# Nanobody design review: a Nocardia YciI family protein

The target, a YciI family protein from Nocardia: MAYFVLKFVPHRPDFPADLSAAESSVMNEHFAYWQKCLQDRIAVVYGPVGDPGGVWGLAVVEVGTLADAHALRDRDPVVVGDLGVTEVYPMLNALVR

The starting nanobody, numbered sequentially rather than by an antibody scheme: EVQLVESGGGVVQPGGSLRLSCAASGSTGFVYQMAWYRQAPGKQRELVALIRVGGVTRSADSVKGRFTISRVNAKDTVYLQMNSLRPEDTALYYCYMLSFINARPFNYWGQGTLVTVSS

Folding the sequences together gives this model.
Amino acid sequence: MAYFVLKFVPHRPDFPADLSAAESSVMNEHFAYWQKCLQDRIAVVYGPVGDPGGVWGLAVVEVGTLADAHALRDRDPVVVGDLGVTEVYPMLNALVR
Amino acid sequence: EVQLVESGGGVVQPGGSLRLSCAASGSTGFVYQMAWYRQAPGKQRELVALIRVGGVTRSADSVKGRFTISRVNAKDTVYLQMNSLRPEDTALYYCYMLSFINARPFNYWGQGTLVTVSS
């Protein structure tokens, strides 16, 4: 098992301000998706990052391979719904509680 | 249940000053951004100034050097100090807040406070 960073970068720089109904629907599915990943102990931590340059999303996951991490990215509703782009990075080392 | 209450609007002469305030009540969560927008009759609502976490601010070009946004972090209160006011600053000024609770974003708007700049 290895650890990976998933960094979701929204397309529009003011996201998540003034979400459309379509964006809100995708975001509701996205929250449910990561809640399930947390419950299944696939996700270690998940949440929006308060970067003054714009909000972005962080997930750290524990899976077997990089391909598994890419599969998690590809199923994320914010990726399926094209609200932004998710970058995937292997962690070179991880200390977890 | 979160409410934004603006105050400090009024009538001033050109060159005068006003200080707007906006207080958030209720369980606001993690407040990422507070801002002031304005809307003049027949015009689109426009950003005047924003303040984000870490104290980072941004202002519209039309108000730079004249308006200053500031925030009291402990009270979820934002201020807009408006100096050297001009007739074109006449508008309804709205407080805005973007916050997060359990990773979910919430957007809040106040009802607005009127600023009139005239002789």

Every structure and outcome here is a computed prediction, with no laboratory measurement behind it.

## Contacts across the three CDRs

The first variant changes the binder's arginine 52 to glutamine and valine 56 to methionine. Both CDR2 residues rest on target Pro52, and the arginine also hydrogen bonds to its backbone. Predicted affinity comes out far behind the starting sequence, which remains the working design. No reliable binding arrangement emerges, and the two effects cannot be separated.

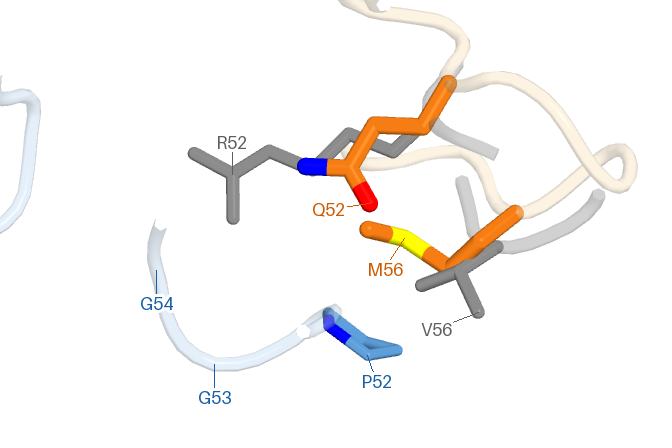
Arginine 52 to glutamine and valine 56 to methionine near target Pro52, with old side chains gray, new ones orange and target residues blue. Each close-up shows one of several predicted models, with close polar atoms joined by dashes; a bond that most other predictions lack is treated as absent in the text.

In CDR1, tyrosine 32 to histidine replaces a ring that lies against target Gly50, Asp51 and Val55 and hydrogen bonds to the backbone of Asp51 and Gly54. Once histidine is in, affinity is expected to be much lower. The binder's placement becomes uncertain, perhaps because the shorter ring cannot reproduce those bonds.

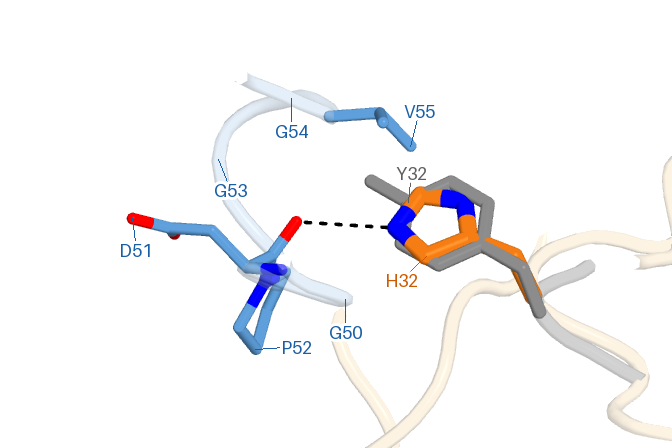
Tyrosine 32 to histidine beside target Gly50 through Val55.

Arginine 104 to tyrosine alters a CDR3 residue that hydrogen bonds to Asn28 and leans on Phe31 in a target helix. Against the working design, it likely loses on binding. Tyrosine still bonds to target Asn28 and presses against it, but leaves Phe31. Arginine's flexible chain may be better at reaching both.

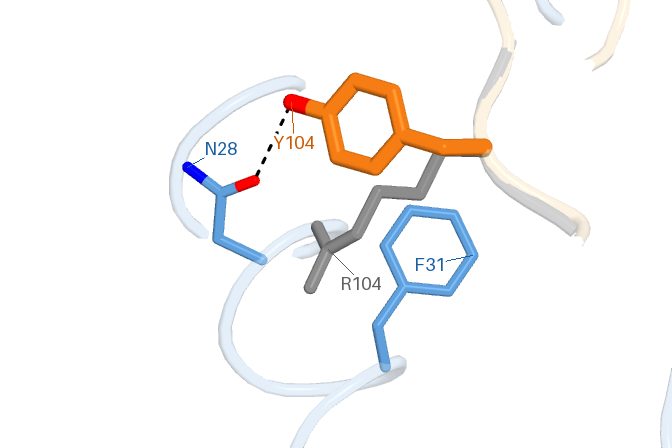
Arginine 104 to tyrosine with target Asn28 and Phe31.

The next variant pairs valine 53 to asparagine with phenylalanine 100 to valine. The binder's Val53 touches target Gly50, while its Phe100 meets target Pro16, Pro48 and Val55. Predicted affinity stands far below that of the working design. Asn53 only grazes the target, Val100 has no stable partner, and the binder shifts, bringing its framework against target Asp14 and Asp18. Lost nonpolar packing is a plausible cause, though either mutation could be responsible.

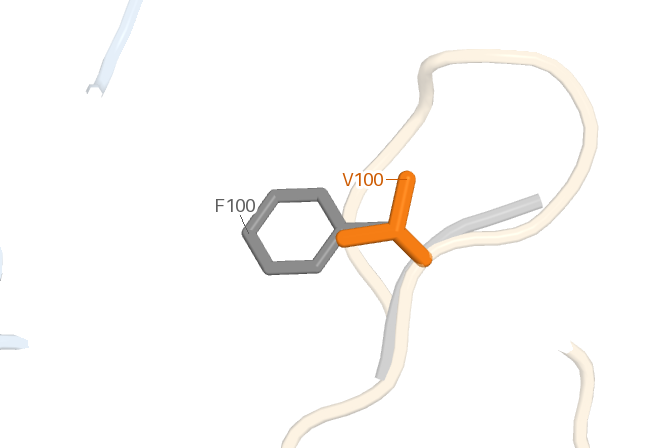
Phenylalanine 100 to valine, with the old binder overlaid on the new pose and no target residue close enough to draw.

Tyrosine 32 to histidine returns alongside alanine 103 to tyrosine, changing the binder's contacts with the target's Gly50 to Val55 loop and with Pro48, respectively. Modelled binding falls far short of the working design, and no dependable complex is found. Histidine did this alone, so little can be learned about Tyr103.

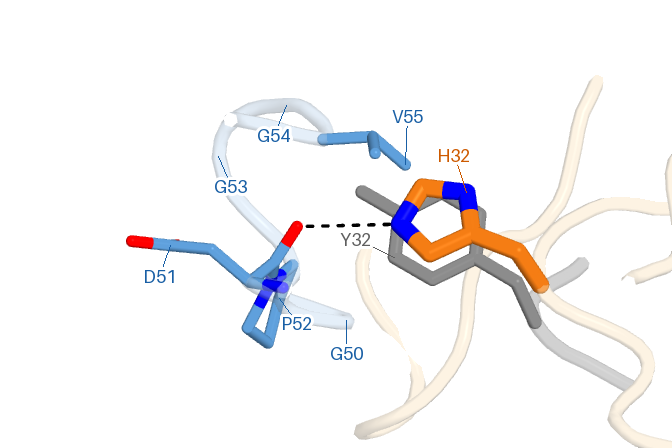
Tyrosine 32 to histidine, from the paired variant, beside target Gly50 through Val55.

Tyrosine 32 to phenylalanine removes just the hydroxyl from the ring on that target loop. This form is predicted to grip less tightly than the working design. The ring still covers target Gly50, Asp51 and Val55, but both backbone hydrogen bonds disappear, suggesting that the hydroxyl adds something packing cannot supply.

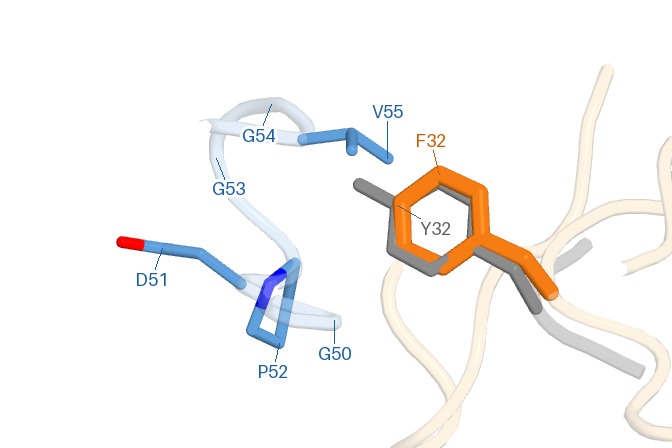
Tyrosine 32 to phenylalanine beside target Gly50 through Val55.

## CDR3 and the surfaces around target Pro16 and Pro48

Asparagine 107 to serine shortens a binder residue that touches target Ala17 and hydrogen bonds to the backbone of Asp18. Computed affinity comes out ahead, and this variant becomes the working design. Serine keeps the bond while giving up the Ala17 contact. A smaller polar group may make that bond more comfortably, though no added contact explains the gain.

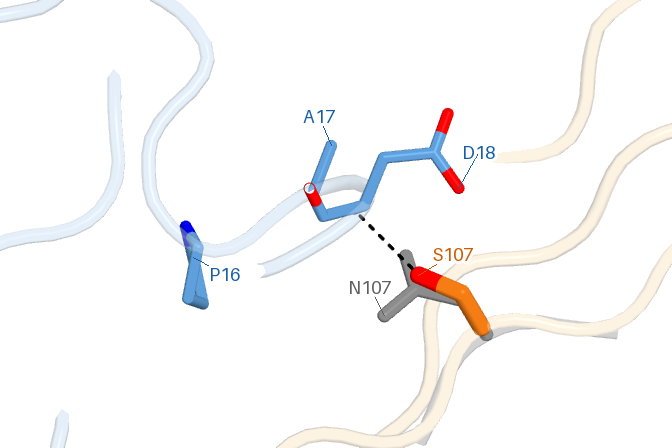
Asparagine 107 to serine with target Pro16, Ala17 and Asp18.

Alanine 103 to valine enlarges a binder side chain whose only partner is target Pro48. With valine in the sequence, affinity is predicted to be higher, so it joins Ser107 in the working design. Val103 reaches target Phe31 and Tyr46 as well as Pro48. Its extra methyl groups probably fill nonpolar space that alanine leaves open.

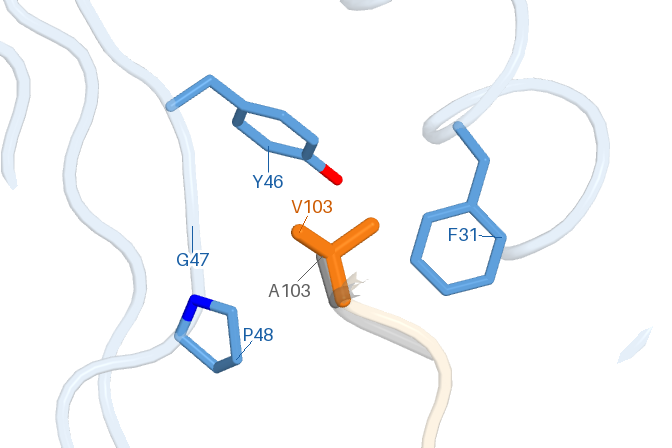
Alanine 103 to valine with target Phe31, Tyr46, Gly47 and Pro48.

Arginine 52 to glutamine is now combined with valine 103 to isoleucine, altering both the backbone bond to target Pro52 and the contact with target Phe31, Tyr46 and Pro48. Against the working design, the pair likely loses heavily on binding. Ile103 keeps all three partners. Gln52 touches target Pro52 without bonding to it, and the binder's Tyr32 loses its hold on target Asp51 and its bond to Gly54. This casts suspicion on the glutamine without clearing the isoleucine.

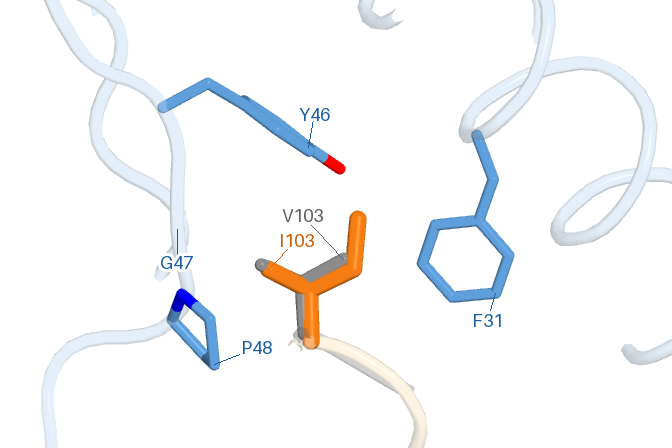
Valine 103 to isoleucine with target Phe31, Tyr46, Gly47 and Pro48.

Tyrosine 96 to lysine puts a charge where the binder touches target Ala17. Predicted affinity stands about level with the working design, which keeps its tyrosine. Lysine forms a salt bridge with target Asp18, while the binder's Trp109 stops resting on that aspartate. The gain and loss may cancel.

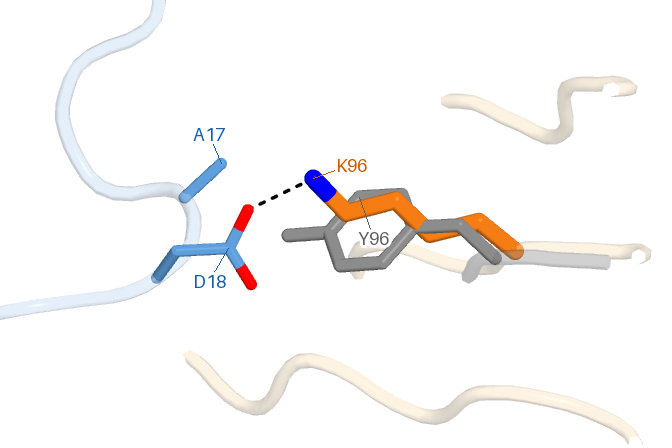
Tyrosine 96 to lysine with target Ala17 and Asp18.

Phenylalanine 100 to valine, this time alone, removes the ring among target Pro16, Pro48 and Val55. In the prediction, its binding badly underperforms the working design. Valine makes no lasting contact, and other contacts rearrange: the binder's Arg52 trades its bond to target Pro52 for bonds to Pro13 and Gly53, and its Val103 leaves target Phe31. Valine seems too short to bridge the patch.

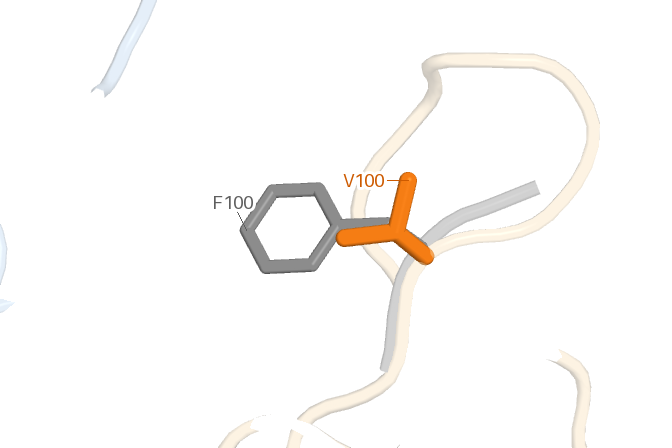
Phenylalanine 100 to valine alone, with the old binder overlaid on the new pose and no target residue near enough to show.

Leucine 98 to asparagine makes the binder's contact with target Pro16 and Ala17 polar. This form is expected to grip far less tightly than the working design. Asparagine merely brushes Pro16, probably because these nonpolar side chains offer an amide nothing to compensate for shedding water.

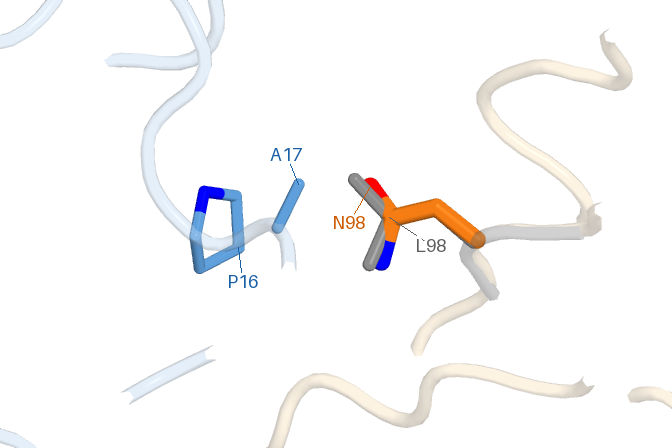
Leucine 98 to asparagine with target Pro16 and Ala17.

Phenylalanine 100 to tryptophan places a larger ring among target Pro16, Pro48 and Val55. Modelled affinity comes out far behind the working design. Tryptophan touches the same three residues, so the contacts do not explain the drop. Taken with valine, the result suggests a site that is particular about size and shape.

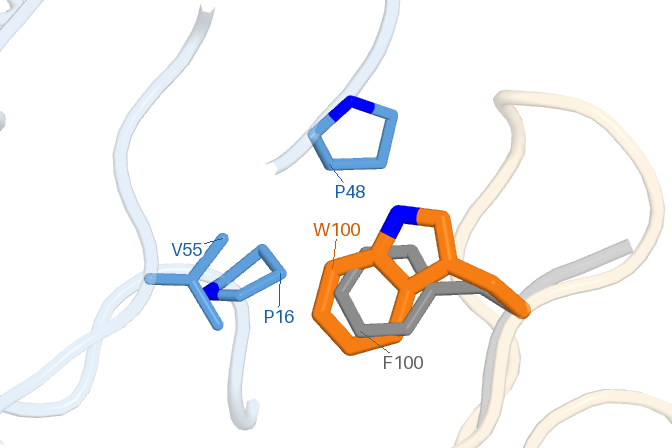
Phenylalanine 100 to tryptophan with target Pro16, Pro48 and Val55.

## The target loop from Gly50 to Val55

Arginine 52 to glutamate reverses the charge of the binder residue that rests on target Pro52 and bonds to its backbone. Once glutamate is in, predicted affinity is far lower than the working design's. Glu52 hardly reaches the proline, and the binder's Tyr32 again loses its Asp51 packing and Gly54 bond on the target. Glutamate cannot donate a hydrogen bond to a backbone carbonyl, and glutamine may be too short. Arginine appears to hold this loop where the tyrosine can engage it.

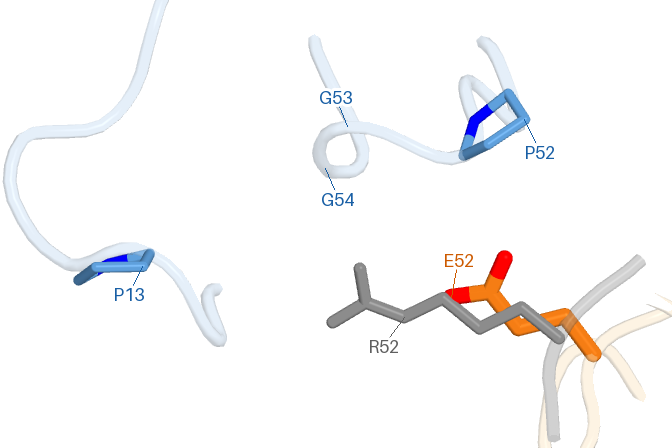
Arginine 52 to glutamate with target Pro13, Pro52, Gly53 and Gly54.

Tyrosine 32 to lysine comes with valine 53 to leucine. In the working design, the tyrosine lies on target Gly50, Asp51, Gly54 and Val55 with its backbone bonds intact, while the valine only skims target Gly50 and Pro52. Against that design, the pair likely loses by a wide margin. Neither new residue settles on the target, and the binder's Arg45 and Tyr96 engage target Asp18 as its Trp109 loses a bond there. Losing the tyrosine probably contributes, but its share is unknown.

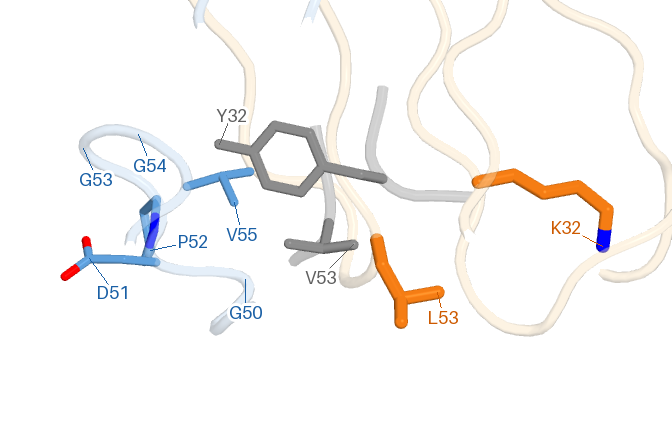
Tyrosine 32 to lysine and valine 53 to leucine beside target Gly50 through Val55.

Tyrosine 32 to glycine removes that loop-binding side chain entirely. Computed affinity stands below that of the working design. Gly32 has no consistent contact, the same exchange occurs around target Asp18, and the binder's Arg104 loses its bond to target Asn28. Every replacement at binder position 32 points to the value of tyrosine's backbone bonds, though the contacts do not explain why glycine costs less than histidine did.

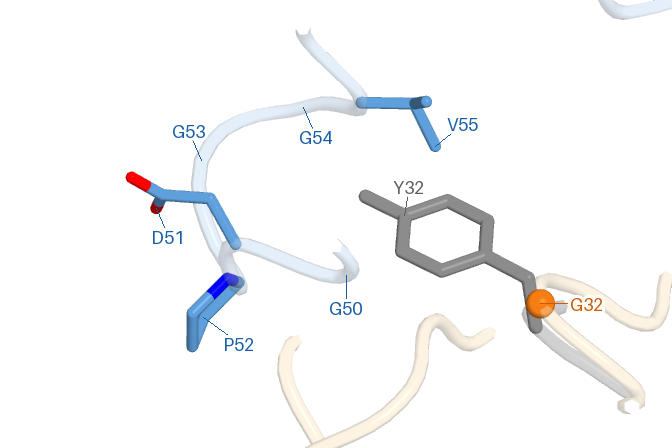
Tyrosine 32 to glycine beside target Gly50 through Val55.

## Around target Pro16 and Ala17

Leucine 98 to lysine introduces a charge where the binder covers target Pro16 and Ala17. Its predicted binding greatly underperforms the working design, and no trustworthy placement is found. As with asparagine, the likely problem is a water-loving group on a nonpolar surface.

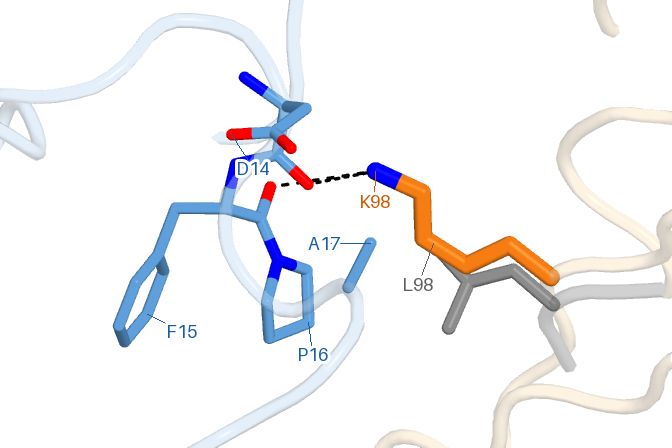
Leucine 98 to lysine with target Asp14, Phe15, Pro16 and Ala17.

Phenylalanine 30 to valine is paired with tyrosine 96 to phenylalanine. The binder's Phe30 has no regular target partner, and its Tyr96 touches target Ala17. This form is predicted to grip more tightly, and both mutations enter the working design. Val30 also stays clear of the target, and Phe96 keeps the Ala17 contact. The unchanged contacts offer no explanation, and neither mutation can be credited alone.

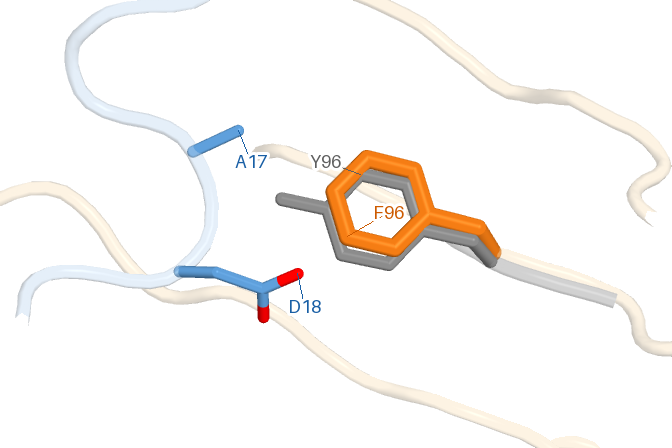
Tyrosine 96 to phenylalanine with target Ala17 and Asp18.

Proline 105 to aspartate replaces a binder ring that sits against target Pro16 and Phe31. Expected affinity comes out far behind the working design. Aspartate finds no steady partner. The binder's Arg52 and Arg58 form salt bridges with target Asp14, while its Ser107 and Trp109 lose their bonds to target Asp18. Proline probably supplies both a nonpolar contact and a constraint on the shape of CDR3.

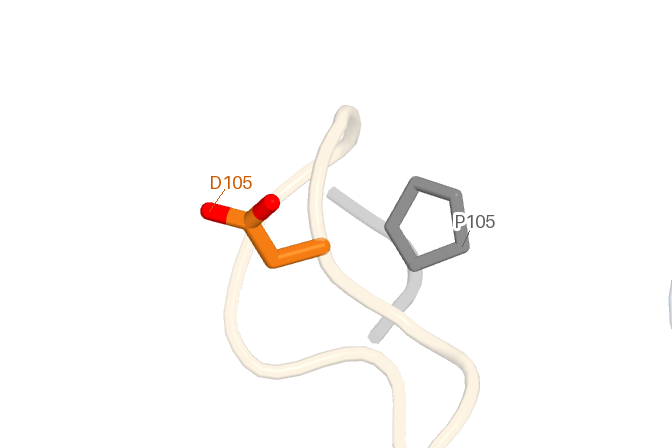
Proline 105 to aspartate, with the old binder overlaid on the new pose and no target residue within drawing range.

## The whole interface

The best design carries phenylalanine 30 to valine, tyrosine 96 to phenylalanine, alanine 103 to valine and asparagine 107 to serine. It is predicted to bind far better than the starting nanobody, with a confidently modelled interface.

Its sequence: EVQLVESGGGVVQPGGSLRLSCAASGSTGVVYQMAWYRQAPGKQRELVALIRVGGVTRSADSVKGRFTISRVNAKDTVYLQMNSLRPEDTALYYCFMLSFINVRPFSYWGQGTLVTVSS

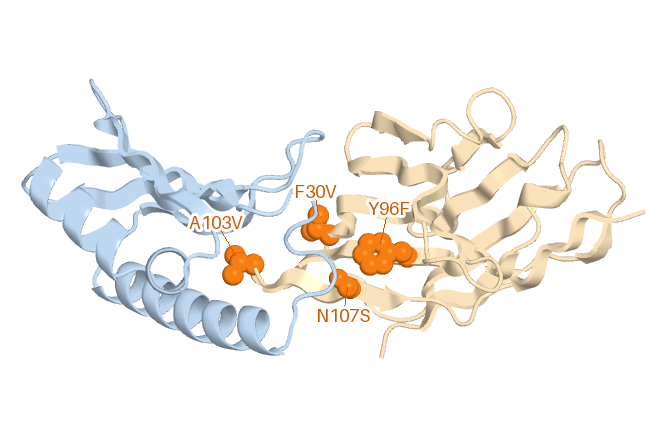
The final complex, with the target pale blue, the binder pale orange and side chains that differ from the start as orange spheres.

The predictions favor a closely fitted nonpolar center in the binder's CDR3: Leu98 on target Pro16 and Ala17, Phe100 among target Pro16, Pro48 and Val55, Pro105 against target Pro16 and Phe31, and Val103 reaching target Phe31, Tyr46 and Pro48.

Around this center, they favor well-placed hydrogen bond donors. The binder's Tyr32 and Arg52 hold the backbone of the target's Gly50 to Val55 loop, with binder Val53 and Val56 packing alongside. Binder Arg104 spans target Asn28 and Phe31, while the small Ser107 and framework Trp109 bond to target Asp18. Binder position 96 is more forgiving, accepting an aromatic ring or lysine.

The predictions argue against polar or charged replacements at binder positions 98 and 105, shrinking or enlarging Phe100, and giving up Tyr32, Arg52 or Arg104. New salt bridges to target Asp14 or Asp18 never accompany a predicted gain, so preserving the nonpolar fit and the backbone hydrogen bonds looks the better priority.